# Fitting an antibody to the helices of an HPt domain

How can one binder suit a surface where oily side chains lie among hydroxyls and charges? Covering nonpolar groups is generally favorable, but polar groups that lose their water need new partners. A helical site on an HPt domain-containing protein from Bacteroidota poses this problem for an antibody Fv. Every structure here, and every gain, loss or unchanged outcome, is computed rather than measured.

Target: MSEKKYTSLTYLKEITGGEDEILKEFITMFFEQLPEFKDGLHEHLNAKRYKELGELAHKAKSSVMTFGMEDLGWKLKELQLKTQKLEDIDSYPDYVSEFDLVISHAERELQEEMDKLK

Starting design: VH: EVQLVESGGGLVQPGGSLRLSCAASGFDDDFYPTNWVRQAPGKGLEWVGEIYYNDFAKTTHYAESVKGRFTISRDDSKNSLYLQMNSLKTEDTAVYYCARHQAASFKYSGGKPRIAPWGQGTTVTVSS VL: DIVMTQTPLSLSVTPGQPASISCKSSQSLLFEEGITFLNWVLQKPGQSPQRLIYEVSNRDSGVPDRFSGSGSGTDFTLKISRVEAEDVGVYYCMQTLKGTTFGQGTKLEIK

The two are predicted to dock like this:
Amino acid sequence: MSEKKYTSLTYLKEITGGEDEILKEFITMFFEQLPEFKDGLHEHLNAKRYKELGELAHKAKSSVMTFGMEDLGWKLKELQLKTQKLEDIDSYPDYVSEFDLVISHAERELQEEMDKLK
Amino acid sequence: EVQLVESGGGLVQPGGSLRLSCAASGFDDDFYPTNWVRQAPGKGLEWVGEIYYNDFAKTTHYAESVKGRFTISRDDSKNSLYLQMNSLKTEDTAVYYCARHQAASFKYSGGKPRIAPWGQGTTVTVSS
Amino acid sequence: DIVMTQTPLSLSVTPGQPASISCKSSQSLLFEEGITFLNWVLQKPGQSPQRLIYEVSNRDSGVPDRFSGSGSGTDFTLKISRVEAEDVGVYYCMQTLKGTTFGQGTKLEIK
């Protein structure tokens, strides 16, 4: 079974020195932020609150980049820029759907990494 | 395109205080830590501390030789970092650089390779 | 703390000849999945430091291909295939696995 890996702790370990307690704190902070992103992106999209959608996408970008989700982070940046100009609104649902897909994999991967930490 | 410029160096007596600034430009997001590195006259490079600061997380770490005396901070409204130096000693005499030497060459910067930037340095002299 | 030890500390080279600088770390710099956090920095006379090589062997943009890095685990080498006058300066190895630690520096001079 071929499994694509969506996350990486490489950058986080580089910037923090890789101590297990610190890594656990960062993963925990990410998990605590996820409901805001997962629920909020859909809520703003459905209510056509595109300014708020873009602001939340920007915040989510920082979080996903820290865990090595660079492609998703780049797409969240694209969404942010589009919402500032109200461009390509029909494409916004695709960005939110991709966020959901990638995050479902990332949650599993990071929980496995969390379980390995002391 | 990314530039770091230090300022605020000068002459100060032992026990005194000084605040250095690091002005940053060309950054889109703060994905990598920014570091202070110093070099005493005729000596090698010595890491002083780092700040990692973005919407996700805000952390600082310090070398043991400066812990408790030096503080790194950032103004949210500006691309400026500060190194507050208290209880200065003569062995703190050095050129102080800010740098992003951990930066990867391309991935976070939108696929463009870039050199890990170092500032030009600012000189601190602690002398009675 | 990870201690970085460089040899030699001083190197005098005839232009056009090769140079080699060794760096040893007190513990492995290997991170999971094969990434090793060993870098090389050059400080030319009167200038700020500049990173030359990251992750053992990757040259930063603008670094000539006569510079190459190699090694693994705790033993690393920077090679200059043909030294030029502009290569004069102090070379530092630098680890970024746990904090940041520099080697003592190797001063390269032209003979």

Numbering runs sequentially along each chain. Binder residues are marked VH or VL, and unmarked residues belong to the target.

## 1. VH A103P

What happens when proline replaces alanine in CDR-H3 of the starting design?

Result: The swap is predicted to improve binding, and this design becomes the current lead. The starting antibody has no reliable placement on the target, whereas VH Pro103 now rests against Tyr11. Proline restricts the backbone and may steady the loop while offering its ring to the tyrosine.

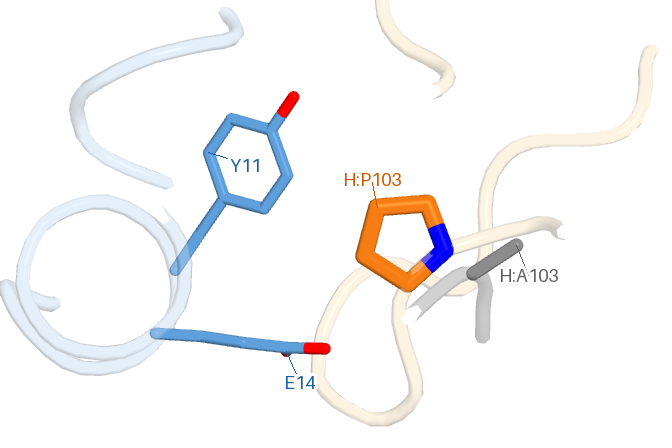
VH A103P near Tyr11 and Glu14, with the old side chain gray, the new one orange and target residues blue. Only one of the repeated predictions is pictured each time, with dashes for its possible hydrogen bonds; some don't hold up in repeat predictions, and the text doesn't count them.

## 2. VH Y52F

Does this CDR-H2 tyrosine need its hydroxyl?

Result: Predicted binding is about the same, so the lead stands. VH Phe52 gives up the hydrogen bond to Tyr11 but still lies against Tyr11 and Ile15. Elsewhere, VH Asp28 and VH Asp30 gain salt bridges to Lys61. The lost bond seems either dispensable or compensated.

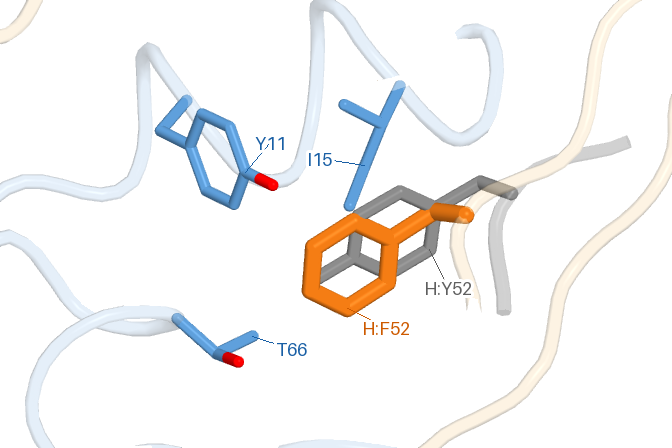
VH Y52F beside Tyr11, Ile15 and Thr66.

## 3. VH Y52H

How does histidine, a smaller polar ring, fare at the same position?

Result: Little change is predicted, and tyrosine stays. VH His52 keeps the contact with Ile15 but loses Tyr11, while VL Phe31 picks up Glu14. The position appears to tolerate several kinds of ring.

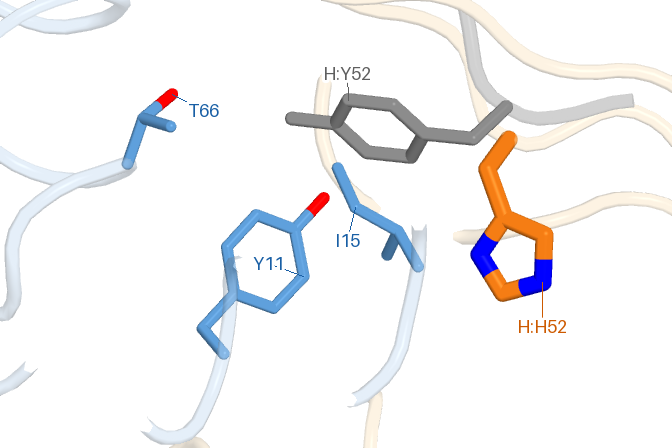
VH Y52H beside Tyr11, Ile15 and Thr66.

## 4. VH F56N

What follows when a small amide replaces a phenyl ring in CDR-H2?

Result: A predicted loss, so the swap is dropped. VH Phe56 nestles among Phe26, Met29, Phe30, Gln33, Ser62, Ser63, Thr66 and Phe67. Asparagine offers only a hydrogen bond to Ser63, which probably cannot repay leaving this largely hydrophobic pocket unfilled.

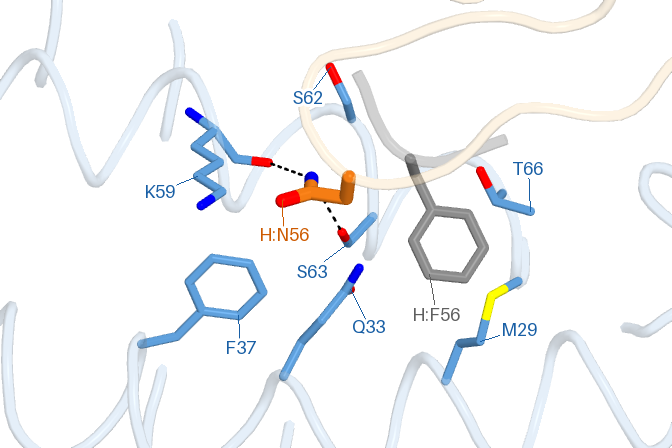
VH F56N with Met29, Gln33, Phe37, Lys59, Ser62, Ser63 and Thr66.

## 5. VL E32Y

What if CDR-L1 trades a negative charge for an aromatic ring?

Result: The prediction is essentially level, and glutamate remains. VL Glu32 forms a salt bridge with Lys13 and a hydrogen bond to Thr10, while tyrosine merely leans on Lys13. New contacts elsewhere, including a hydrogen bond from VH Asn54 to Thr66, may offset the difference.

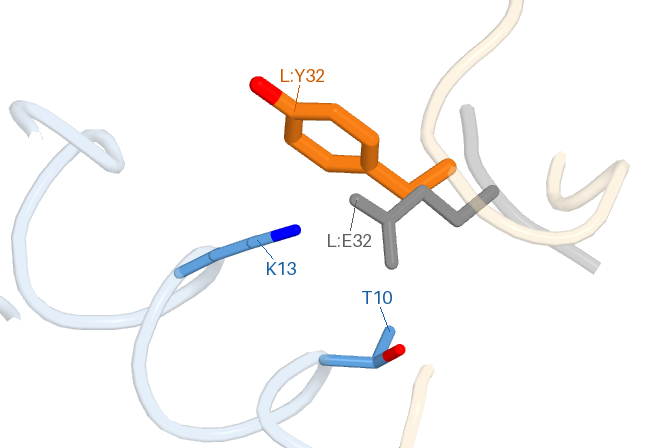
VL E32Y next to Thr10 and Lys13.

## 6. VH Q102P

What does a second proline do in CDR-H3, just before VH Pro103?

Result: It brings a predicted gain and joins the lead. Neither glutamine nor proline touches the target consistently, so contacts do not explain this. A stiffer loop is one possibility.

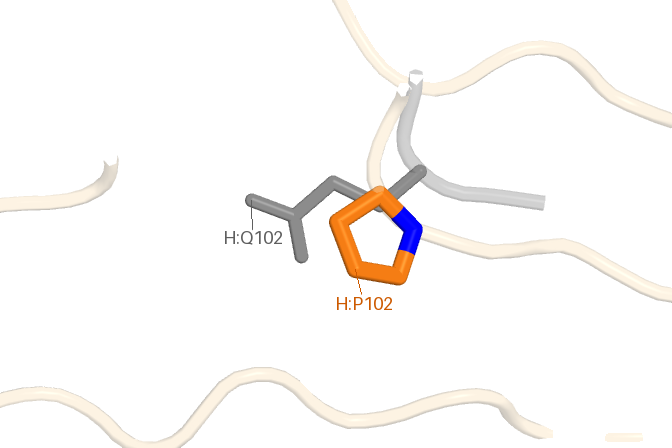
VH Q102P, with no target residue near enough to draw.

## 7. VH N54Q

Does lengthening this CDR-H2 amide by one carbon matter?

Result: The swap is predicted to impair binding and is set aside. VH Asn54 sits against Ser62 and hydrogen-bonds to Thr66, but glutamine only grazes that area. VH Phe56 also loses Phe30 and Gln33, suggesting that the longer side chain unsettles its neighbor.

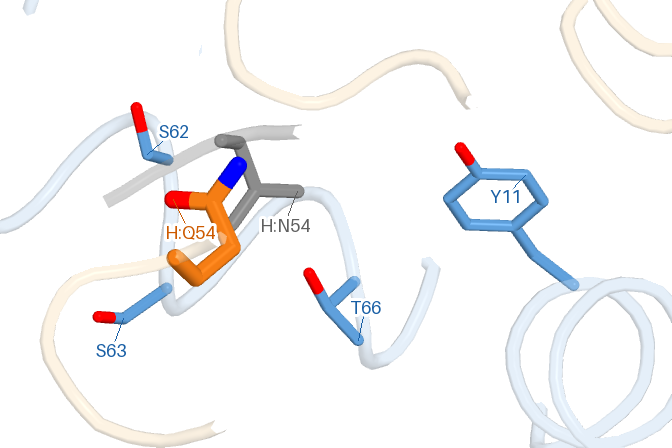
VH N54Q among Tyr11, Ser62, Ser63 and Thr66.

## 8. VH P33F

How does CDR-H1 respond to phenylalanine in place of proline?

Result: Binding is predicted to improve, and the swap is carried forward. Proline has no lasting contact, whereas VH Phe33 reaches Glu14 and Ile15. VH Tyr52 also gains a hydrogen bond to Tyr11. The ring plausibly covers nonpolar surface that proline cannot reach.

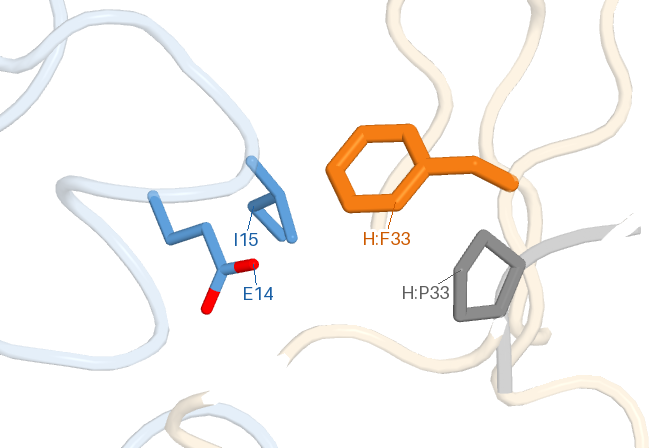
VH P33F alongside Glu14 and Ile15.

## 9. VH G110T

What comes of giving this CDR-H3 glycine a branched side chain?

Result: No clear difference is predicted, so glycine stays. Both residues only brush Trp74, which suggests a peripheral position with little to grip.

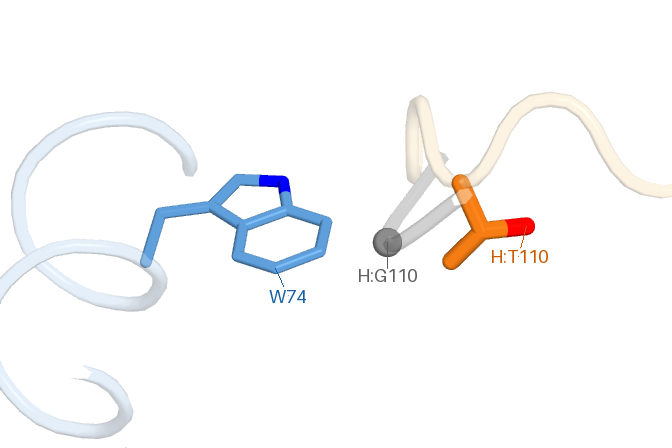
VH G110T near Trp74.

## 10. VH S105T, VH Y108L and VL F31L

What if a CDR-H3 serine gains a methyl group while aromatics in CDR-H3 and CDR-L1 become leucines?

Result: Together they give a predicted loss, and none is kept. VH Thr105 preserves serine's contact with Thr10 and hydrogen bonds to Glu14. VH Tyr108 engages Met65, Glu70 and Trp74, but leucine just skims Trp74. VL Leu31 retains Thr10 while losing Lys13 and Glu14. Reduced aromatic coverage may be responsible, though no swap is tested alone.

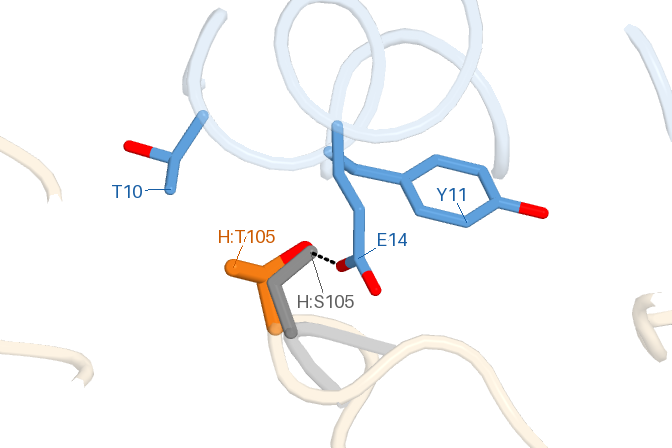
VH S105T with Thr10, Tyr11 and Glu14.

## 11. VH F56N, VH S105R and VL F37Q

How do amides in CDR-H2 and CDR-L1 combine with an arginine in CDR-H3?

Result: The predicted loss is large, and the lead is unchanged. VH Asn56 holds none of phenylalanine's pocket contacts. VH Arg105 meets Ser8 and Tyr11 instead of Thr10 and Glu14, and VL Gln37 hydrogen-bonds to Glu14 in place of the ring's contact. VH F56N is unfavorable alone, so the other swaps probably compound its cost.

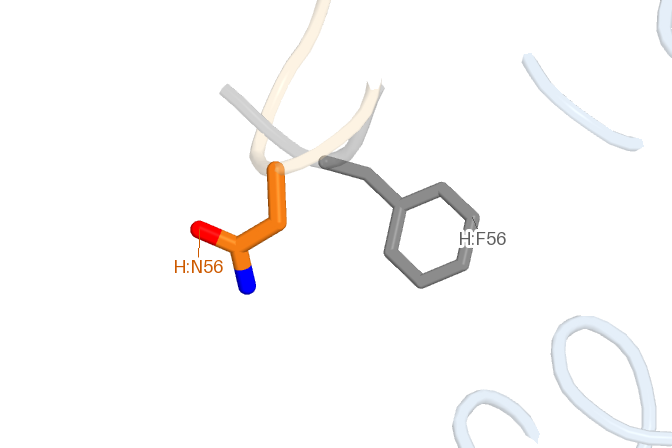
VH F56N, with the old binder overlaid on the new pose and no target residue near enough to draw.

## 12. VH F31L, VH D55Y and VH F56Y

What about a leucine in CDR-H1 with adjacent tyrosines in CDR-H2?

Result: The set is predicted to impair binding severely and is discarded. VH Leu31 keeps Met65 but exchanges Ser62 for Tyr11. VH Tyr55 engages Gln33, Phe37, Ser62 and Ser63, where aspartate hardly reaches the target. VH Tyr56 stays in the pocket and hydrogen-bonds to Ser63. Meanwhile, VH Tyr52 loses Tyr11 and VH Asn54 loses its bond to Thr66. Added bulk may displace the loop, but the contacts single out no cause.

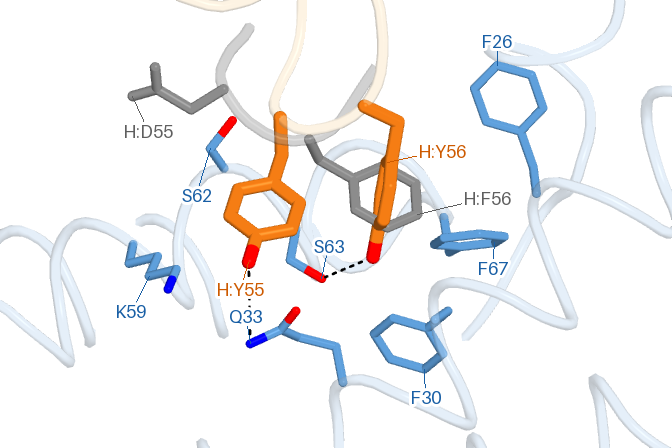
VH F56Y and VH D55Y amid Phe26, Phe30, Gln33, Lys59, Ser62, Ser63 and Phe67.

## 13. VH Y52F, VH S105G and VH S109R

What happens when the CDR-H2 tyrosine loses its hydroxyl and two CDR-H3 serines become glycine and arginine?

Result: A predicted gain puts all three into the current lead. VH Phe52 keeps Ile15 but loses Tyr11. VH Gly105 surrenders Thr10 and the hydrogen bonds to Glu14, only grazing Tyr11. VH Arg109 lies against Trp74, where serine has no stable contact, and VH Phe106 reaches Trp74 too. Arginine often pairs well with tryptophan, and glycine may let the loop adjust, but the credit belongs to the set.

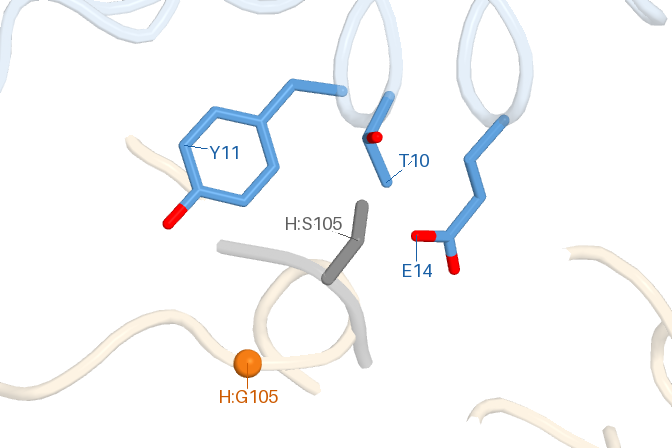
VH S105G near Thr10, Tyr11 and Glu14.

## 14. VH G105I

How does isoleucine compare with the new CDR-H3 glycine?

Result: Predicted binding falls sharply, so glycine is retained. VH Ile105 presses on Thr10 and Tyr11, making more contact than glycine does. However, VH Phe106 shifts from Trp74 to Glu70, and VH Phe31 from Thr66 to Ser62. A bulky, branched residue here probably pushes other side chains out of better positions.

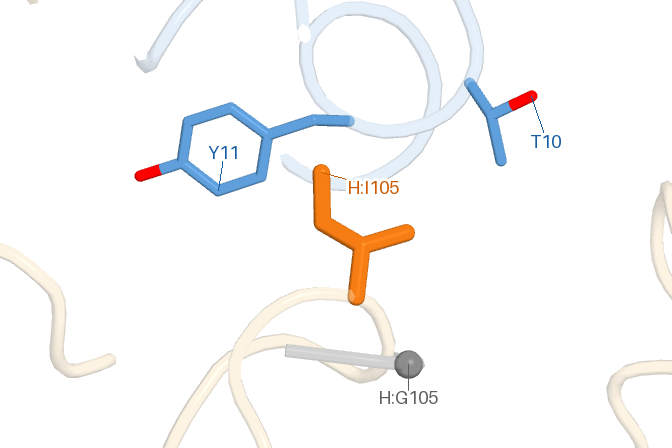
VH G105I beside Thr10 and Tyr11.

## What this target wants

The best design comes from trial 13 and carries P33F, Y52F, Q102P, A103P, S105G and S109R, all in VH. It has a confidently modelled interface and a large predicted gain over the start.

Final design: VH: EVQLVESGGGLVQPGGSLRLSCAASGFDDDFYFTNWVRQAPGKGLEWVGEIFYNDFAKTTHYAESVKGRFTISRDDSKNSLYLQMNSLKTEDTAVYYCARHPPAGFKYRGGKPRIAPWGQGTTVTVSS VL: DIVMTQTPLSLSVTPGQPASISCKSSQSLLFEEGITFLNWVLQKPGQSPQRLIYEVSNRDSGVPDRFSGSGSGTDFTLKISRVEAEDVGVYYCMQTLKGTTFGQGTKLEIK

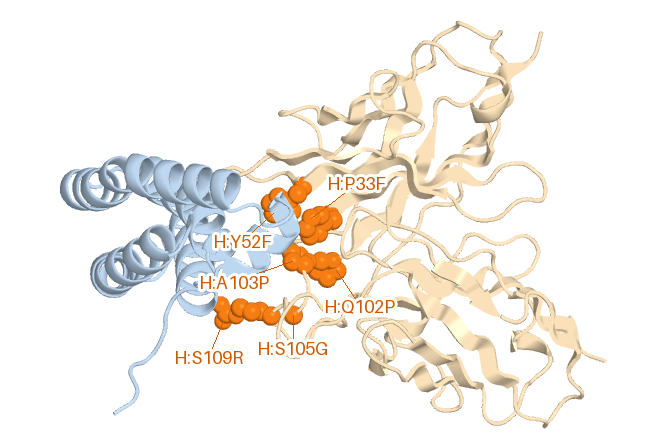
The final complex, with the target pale blue, the binder pale orange and side chains that differ from the start as orange spheres.

The predictions favor phenylalanine at VH 56, filling the pocket around Phe26, Met29, Phe30 and Phe67, with a short amide at VH 54 bonding to Thr66. They also favor nonpolar rings over Tyr11 and Ile15, supplied by VH Pro103, VH Phe31 and VH Phe33, while VH 52 accepts several aromatics. In CDR-H3, the preferred design pairs prolines at VH 102 and 103 with glycine at VH 105, and sets VH Phe106 and VH Arg109 against Trp74. VL Phe31 and VL Phe37 cover Glu14, though neither is tested alone.

The predictions argue against a small polar residue at VH 56, a longer amide at VH 54 and bulk at VH 105. An added contact seems most useful when it leaves the main nonpolar contacts seated.